Mutating a nanobody against an ABM domain-containing protein

Target, an ABM domain-containing protein: MAKAYLQITLKINAPEREAATKVYTAYKEPFLSGISGAVSKELLVRDEDVQVLHGFTSEADAKAYLESDLFTNDVVVGLKDLLQAEPEIRIYSTF

Starting nanobody (both chains are numbered sequentially): DVQLQASGGGSVQAGGSLRLSCVASQNVSKFIVMGWYRQVPGSQRERVALIAFDYIDYAGSVEGRFTISRDNAKNSIYLQMNNLKPEDSAVYYCRAKAGRSYWGQGTQVTVSS

Predicted starting complex, target first:
Amino acid sequence: MAKAYLQITLKINAPEREAATKVYTAYKEPFLSGISGAVSKELLVRDEDVQVLHGFTSEADAKAYLESDLFTNDVVVGLKDLLQAEPEIRIYSTF
Amino acid sequence: DVQLQASGGGSVQAGGSLRLSCVASQNVSKFIVMGWYRQVPGSQRERVALIAFDYIDYAGSVEGRFTISRDNAKNSIYLQMNNLKPEDSAVYYCRAKAGRSYWGQGTQVTVSS
Repeated sequence: MAKAYLQITLKINAPEREAATKVYTAYKEPFLSGISGAVSKELLVRDEDVQVLHGFTSEADAKAYLESDLFTNDVVVGLKDLLQAEPEIRIYSTF
Repeated sequence: DVQLQASGGGSVQAGGSLRLSCVASQNVSKFIVMGWYRQVPGSQRERVALIAFDYIDYAGSVEGRFTISRDNAKNSIYLQMNNLKPEDSAVYYCRAKAGRSYWGQGTQVTVSS
């Protein structure tokens, strides 16, 4: 069960949404299987933006993911040309 | 090929302030994660502060006292350390990551009671 959530919110215009979804899909299983403390990953969609919602067993694991090669090398590289603004990053603990 | 130069360490009495600087040989805007770490002899290096996009995190022991910042025009990151305590004494290292991690040479901070 997740005790922390990492929210990464992305400004992506309609023409780029399919490409962004492919990046999400490509790296979902590597995240769930390879990232310490990873328990869930979902892509949340609305007209104004999208959000990747990551569940972790701890807040420390969520913070460590931001330093990981999967995030810094694969996910960020795959998204950077699709973004209209820098990602917004929030980490929450569950109550 | 990327070099980081850390500076600004020194000796200060408890309650004092220091500002650490880390100058990169390349544009700091290309790094996804940048931060400051510290190490005392016999212990592992611990993360003190981190910047990733708009996200900034501090170790609990320094929160409210330390501030990390980035100046892309000067290819630098900084650590403003206020209300220093003897337990803050350590060698401080800067780090930058875009795939590979790069580390600066350490700068010593010594806080006397």

All structures and binding outcomes here are computed predictions, not assay measurements.

1. The first variant combined Y55F in CDR2 with G99A in CDR3. Y55 lay against target L66, I89 and I91, while G99 only grazed D69, T72 and N73. The predicted effect was positive, making this the incumbent. F55 kept the same partners, suggesting that the hydroxyl was dispensable. The backbones of A98 and A99 formed hydrogen bonds to target T72 and N73 respectively, perhaps because alanine steadied the loop.

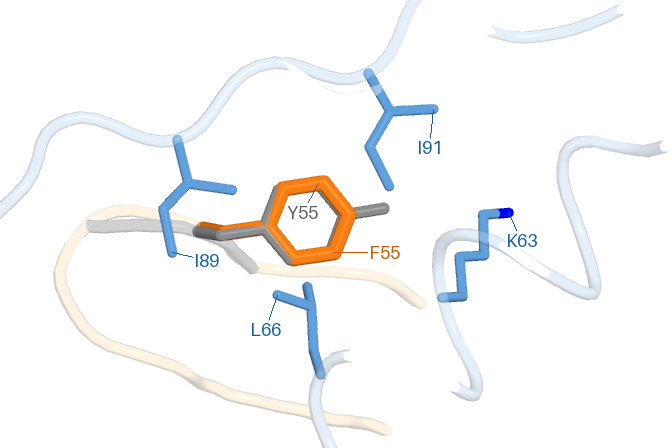
Y55F near target K63, L66, I89 and I91, with the old side chain gray, the new one orange and target residues blue. Throughout, dashed lines are the polar contacts of just the one model drawn; the text goes by what most predictions agree on, which may be fewer bonds.

2. L50M, A52S and F53Y all altered CDR2. L50 touched target E67, A52 brushed I89, and F53 covered F71, V76, E86, P87 and I89. The modelled interaction got stronger, and all three were carried forward. M50 shifted to target L66, S52 made only glancing contacts, and Y53 retained E86, P87 and I89. These contacts do not explain the gain.

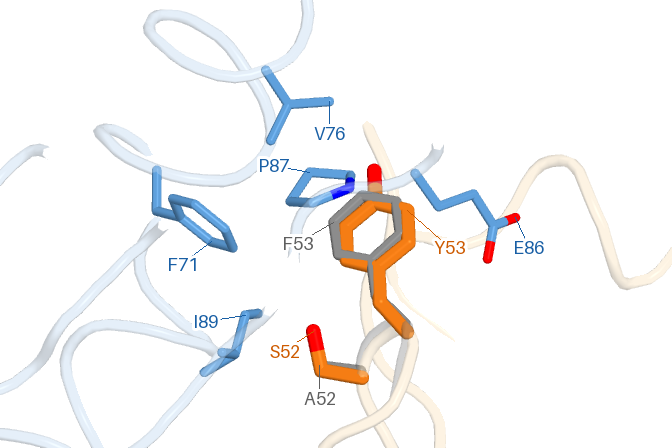
F53Y and A52S with target F71, V76, E86, P87 and I89.

3. Y53L replaced the ring lying on target E86, P87 and I89, and D57V removed the salt bridge to target K63. The variant was far less likely to bind, by the model. No reliable pose emerged, so the loss of the ring, the charge or both could have been responsible.

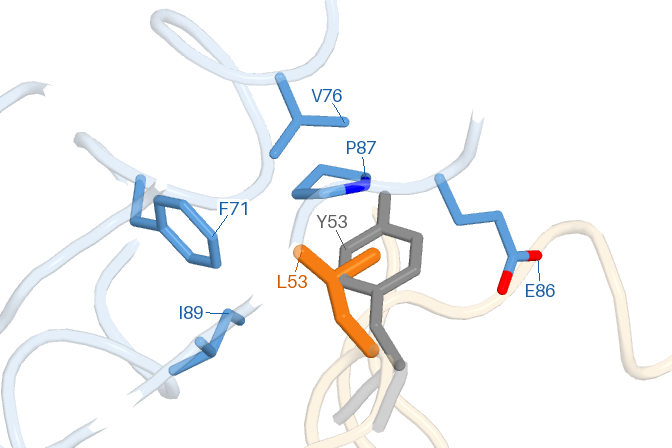
Y53L laid onto the incumbent's pose, with target F71, V76, E86, P87 and I89.

4. D57N neutralized the partner of target K63, while A98G trimmed a residue whose backbone bonded to target T72. Predicted binding was reduced. N57 hydrogen-bonded to K63, and G98 kept the backbone bond. Weaker electrostatic attraction is a plausible cause, though glycine may also have loosened CDR3.

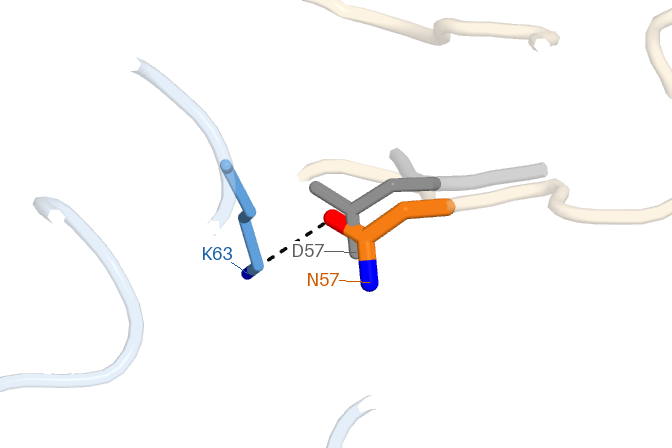
D57N beside target K63.

5. S52V changed a serine that skimmed target F71 and I89, and F55Y restored tyrosine against L66, I89 and I91. The pair was predicted to be beneficial and became the incumbent. V52 settled against target L66 and I89, M50 moved from L66 to K63 and E67, and Y55 kept the phenylalanine's partners. Valine probably filled a hydrophobic gap, although its effect was not isolated.

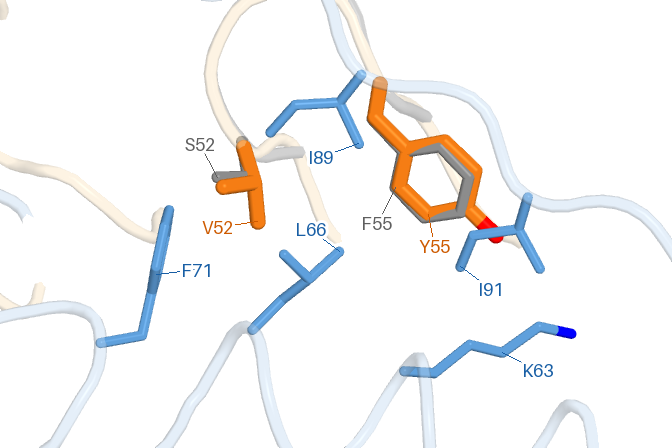
F55Y and S52V among target K63, L66, F71, I89 and I91.

6. Y55S removed the ring from target L66, I89 and I91. It came with K97H, at a CDR3 lysine that touched target E67 and T72 and paired with D69. The predicted effect was strongly negative, and the model found no dependable pose. Serine offers little hydrophobic surface, and the shorter, mostly neutral histidine is a poor substitute in a salt bridge.

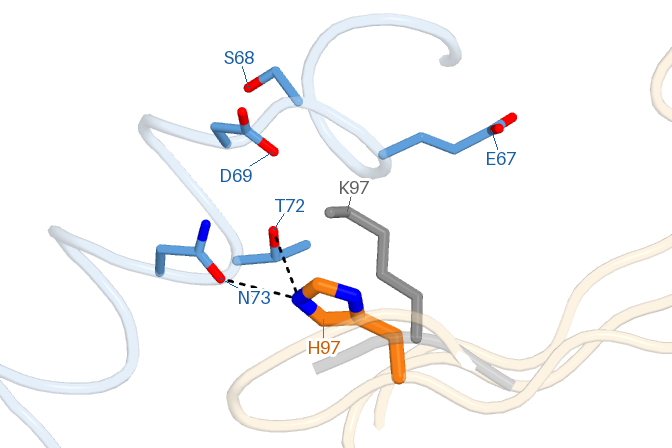
K97H near target E67, S68, D69, T72 and N73.

7. D54P was paired with R95H. D54 sat beside the like-charged target E88, but hydrogen-bonded to the I89 backbone and formed a salt bridge with R90. R95 paired with target E67. The modelled interaction got much weaker. P54 merely grazed target P87, H95 had no stable partner, and V52 lost I89. Proline may have distorted CDR2 while histidine gave up the charge pairing.

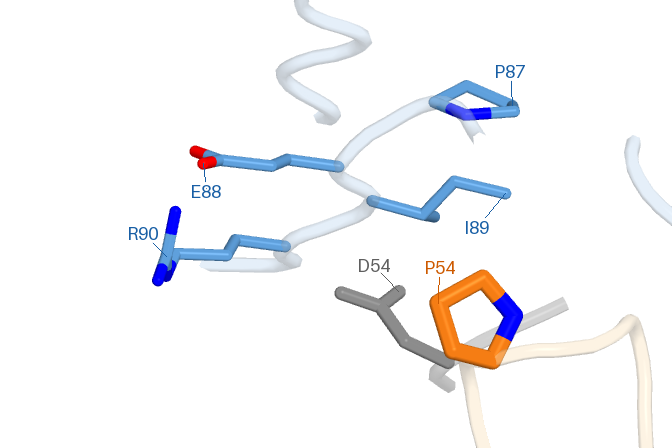
D54P with target P87, E88, I89 and R90.

8. Y53L returned, now with D57T. In this incumbent, Y53 covered target F71, E86, P87 and I89, and D57 still paired with K63. Predicted binding fell sharply. L53 retained only P87, T57 offered K63 a hydrogen bond, and D54 lost its bond to the target backbone. Leucine seemed unable to cover the ring's footprint, though the lost charge could also have mattered.

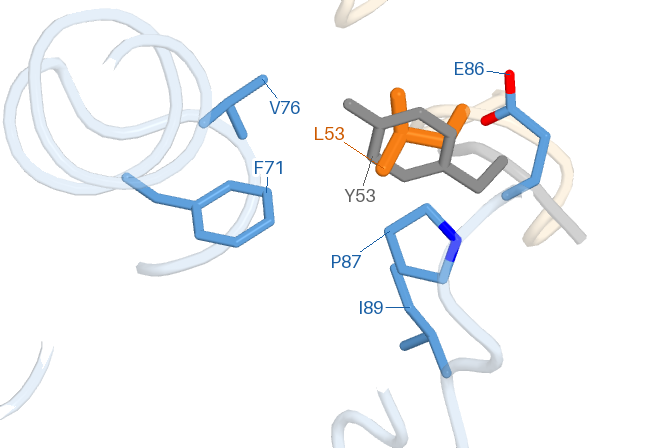
Y53L with target F71, V76, E86, P87 and I89.

9. I32K put a charge on the CDR1 residue touching target F71, T72 and V76, while D54I removed the aspartate bound to I89 and R90. The combination was predicted to be strongly deleterious. K32 kept V76 and formed a salt bridge with target E86, which I54 also touched. That new pairing apparently could not repay the lost hydrophobic and polar contacts.

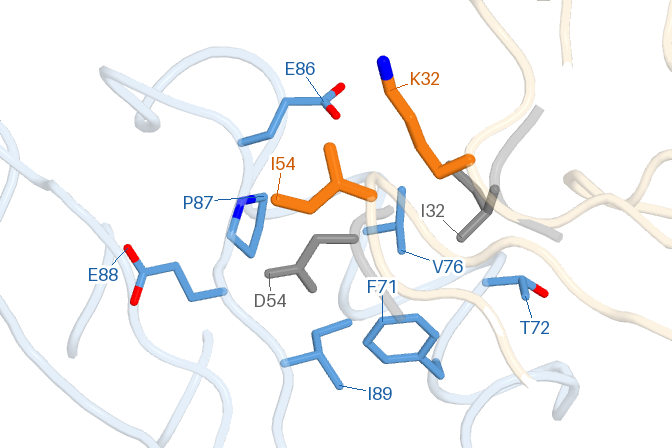
D54I and I32K near target F71, T72, V76, E86, P87, E88 and I89.

10. Y53Q and Y55A replaced both CDR2 tyrosines, which met target I89 and spread over F71, E86 and P87, and over L66 and I91, respectively. This variant was much less likely to bind, by the model. Its pose could not be trusted, consistent with the rings supplying much of the buried surface.

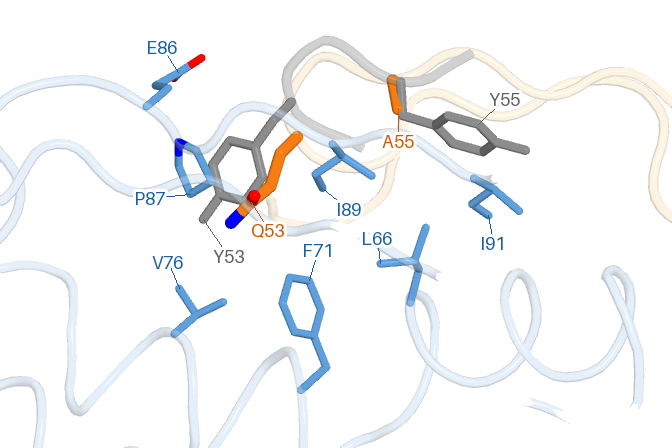
Y53Q and Y55A laid onto the incumbent's pose, with target L66, F71, V76, E86, P87, I89 and I91.

11. Y53Q, at the ring spanning target F71, E86, P87 and I89, was next combined with A99K, whose original backbone bonded to target N73. Predicted binding was greatly reduced. K99 kept that bond and added contact with N73, but Q53 missed F71 and V52 lost I89. The contacts pointed toward the missing ring, without clearing the lysine.

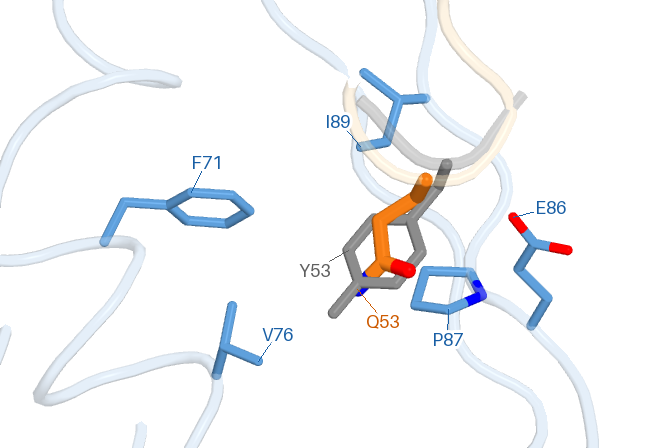
Y53Q with target F71, V76, E86, P87 and I89.

12. D54N and Y55N changed the aspartate bound to target I89 and R90 and the ring over L66, I89 and I91. The predicted effect was negative. N54 preserved the bond to the I89 backbone but lost the salt bridge, and N55 touched only I89. The surviving hydrogen bond may explain why the decline was milder than in the other variants at position 54.

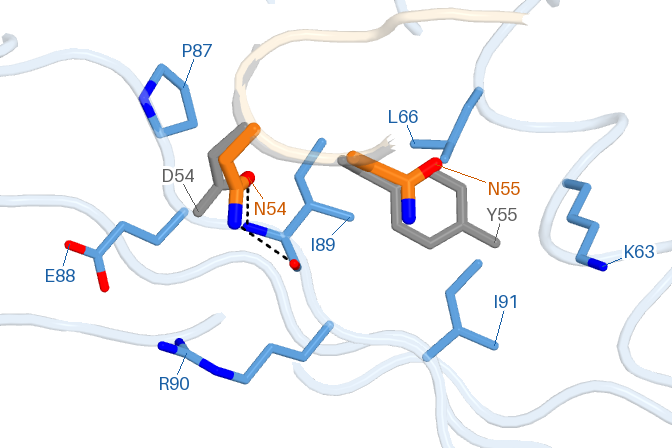
D54N and Y55N with target K63, L66, P87, E88, I89, R90 and I91.

13. I32L reshaped the side chain against target F71, T72 and V76, and A99S added a hydroxyl to the residue bonded to N73. The modelled interaction weakened. Both residues kept their partners, yet M50 lost target K63 and V52 lost L66. A small shift in the nanobody's seating is possible, but the cause was unclear.

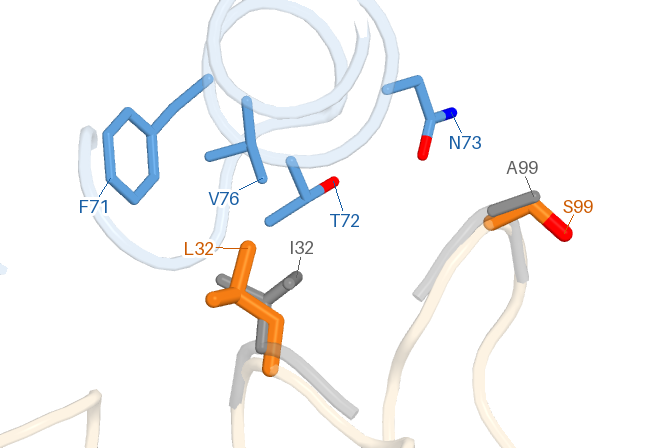
I32L and A99S with target F71, T72, N73 and V76.

14. M50K added charge to the residue touching target K63 and E67, and V52F enlarged the one against L66 and I89. The pair was predicted to be highly deleterious. K50 formed a salt bridge with E67, F52 traded I89 for E67, and nanobody R70 paired with target E86. However, framework Y37 and R47 lost their polar bonds to E67, and A98 lost its bond to T72. Crowding around E67 probably displaced established partners.

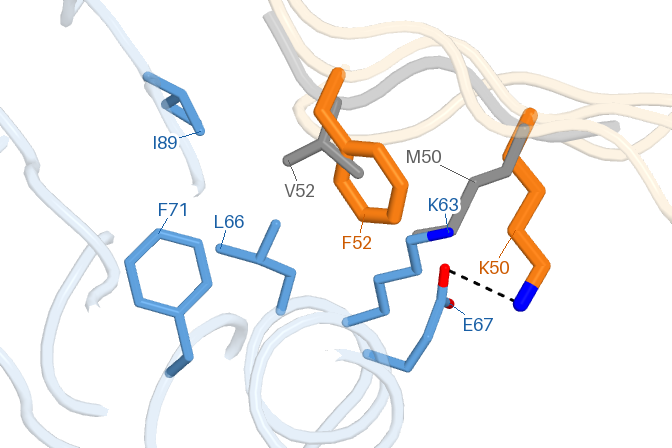
V52F and M50K with target K63, L66, E67, F71 and I89.

15. V33I, Y53Q and D54I altered the CDR1 valine touching target E67, the ring over F71, E86, P87 and I89, and the aspartate bound to I89 and R90. Predicted binding dropped steeply. I33 additionally reached target T72, but Q53 and I54 made only faint contacts, and V52 lost I89. CDR2 appeared to have pulled away from the target strand.

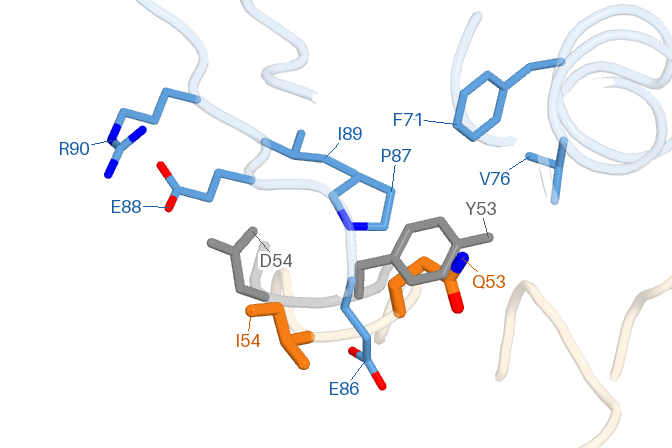
Y53Q and D54I with target F71, V76, E86, P87, E88, I89 and R90.

16. R95K, A98M and A99I changed the CDR3 partners of target E67, T72 and N73, respectively. The predicted effect was large and negative. K95 kept the salt bridge and M98 the backbone bond, while I99 touched N73 without hydrogen-bonding to it. Branched isoleucine may have strained the loop, but the contacts do not account for so large a decline.

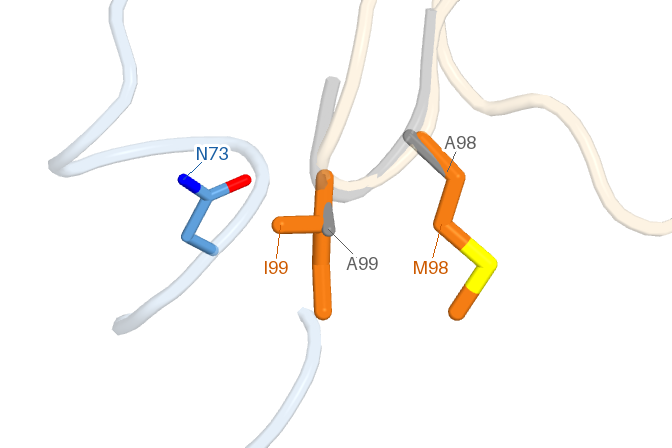
A99I and A98M near target N73.

Variant 5 was the best overall, carrying L50M, A52V, F53Y and G99A. It had a confidently modelled interface and was far more likely to bind than the starting nanobody, by the model.

Final sequence: DVQLQASGGGSVQAGGSLRLSCVASQNVSKFIVMGWYRQVPGSQRERVAMIVYDYIDYAGSVEGRFTISRDNAKNSIYLQMNNLKPEDSAVYYCRAKAARSYWGQGTQVTVSS

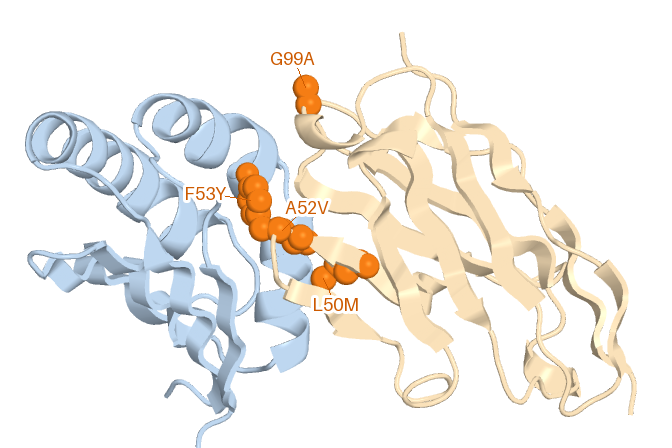
The final complex, with the target pale blue, the nanobody pale orange and side chains that differ from the start as orange spheres.

The predictions favor hydrophobic coverage of target L66, F71, V76, I89 and I91. In the nanobody, that means aromatic rings at 53 and 55, isoleucine at 32, and a compact valine at 52 beside M50. Around this patch they favor matched charges: D54 for target R90, D57 for K63, R47 and R95 for E67, and K97 for D69. Hydrogen bonds complete the fit, from Y37 to target E67, from D54 to the I89 backbone, and from the backbones of small alanines at 98 and 99 to T72 and N73.

Because mutations always came in groups, these individual preferences are inferences. The predictions argue against removing either ring, neutralizing the paired charges, adding bulk at 52 or 99, or gaining a new salt bridge at the expense of existing contacts.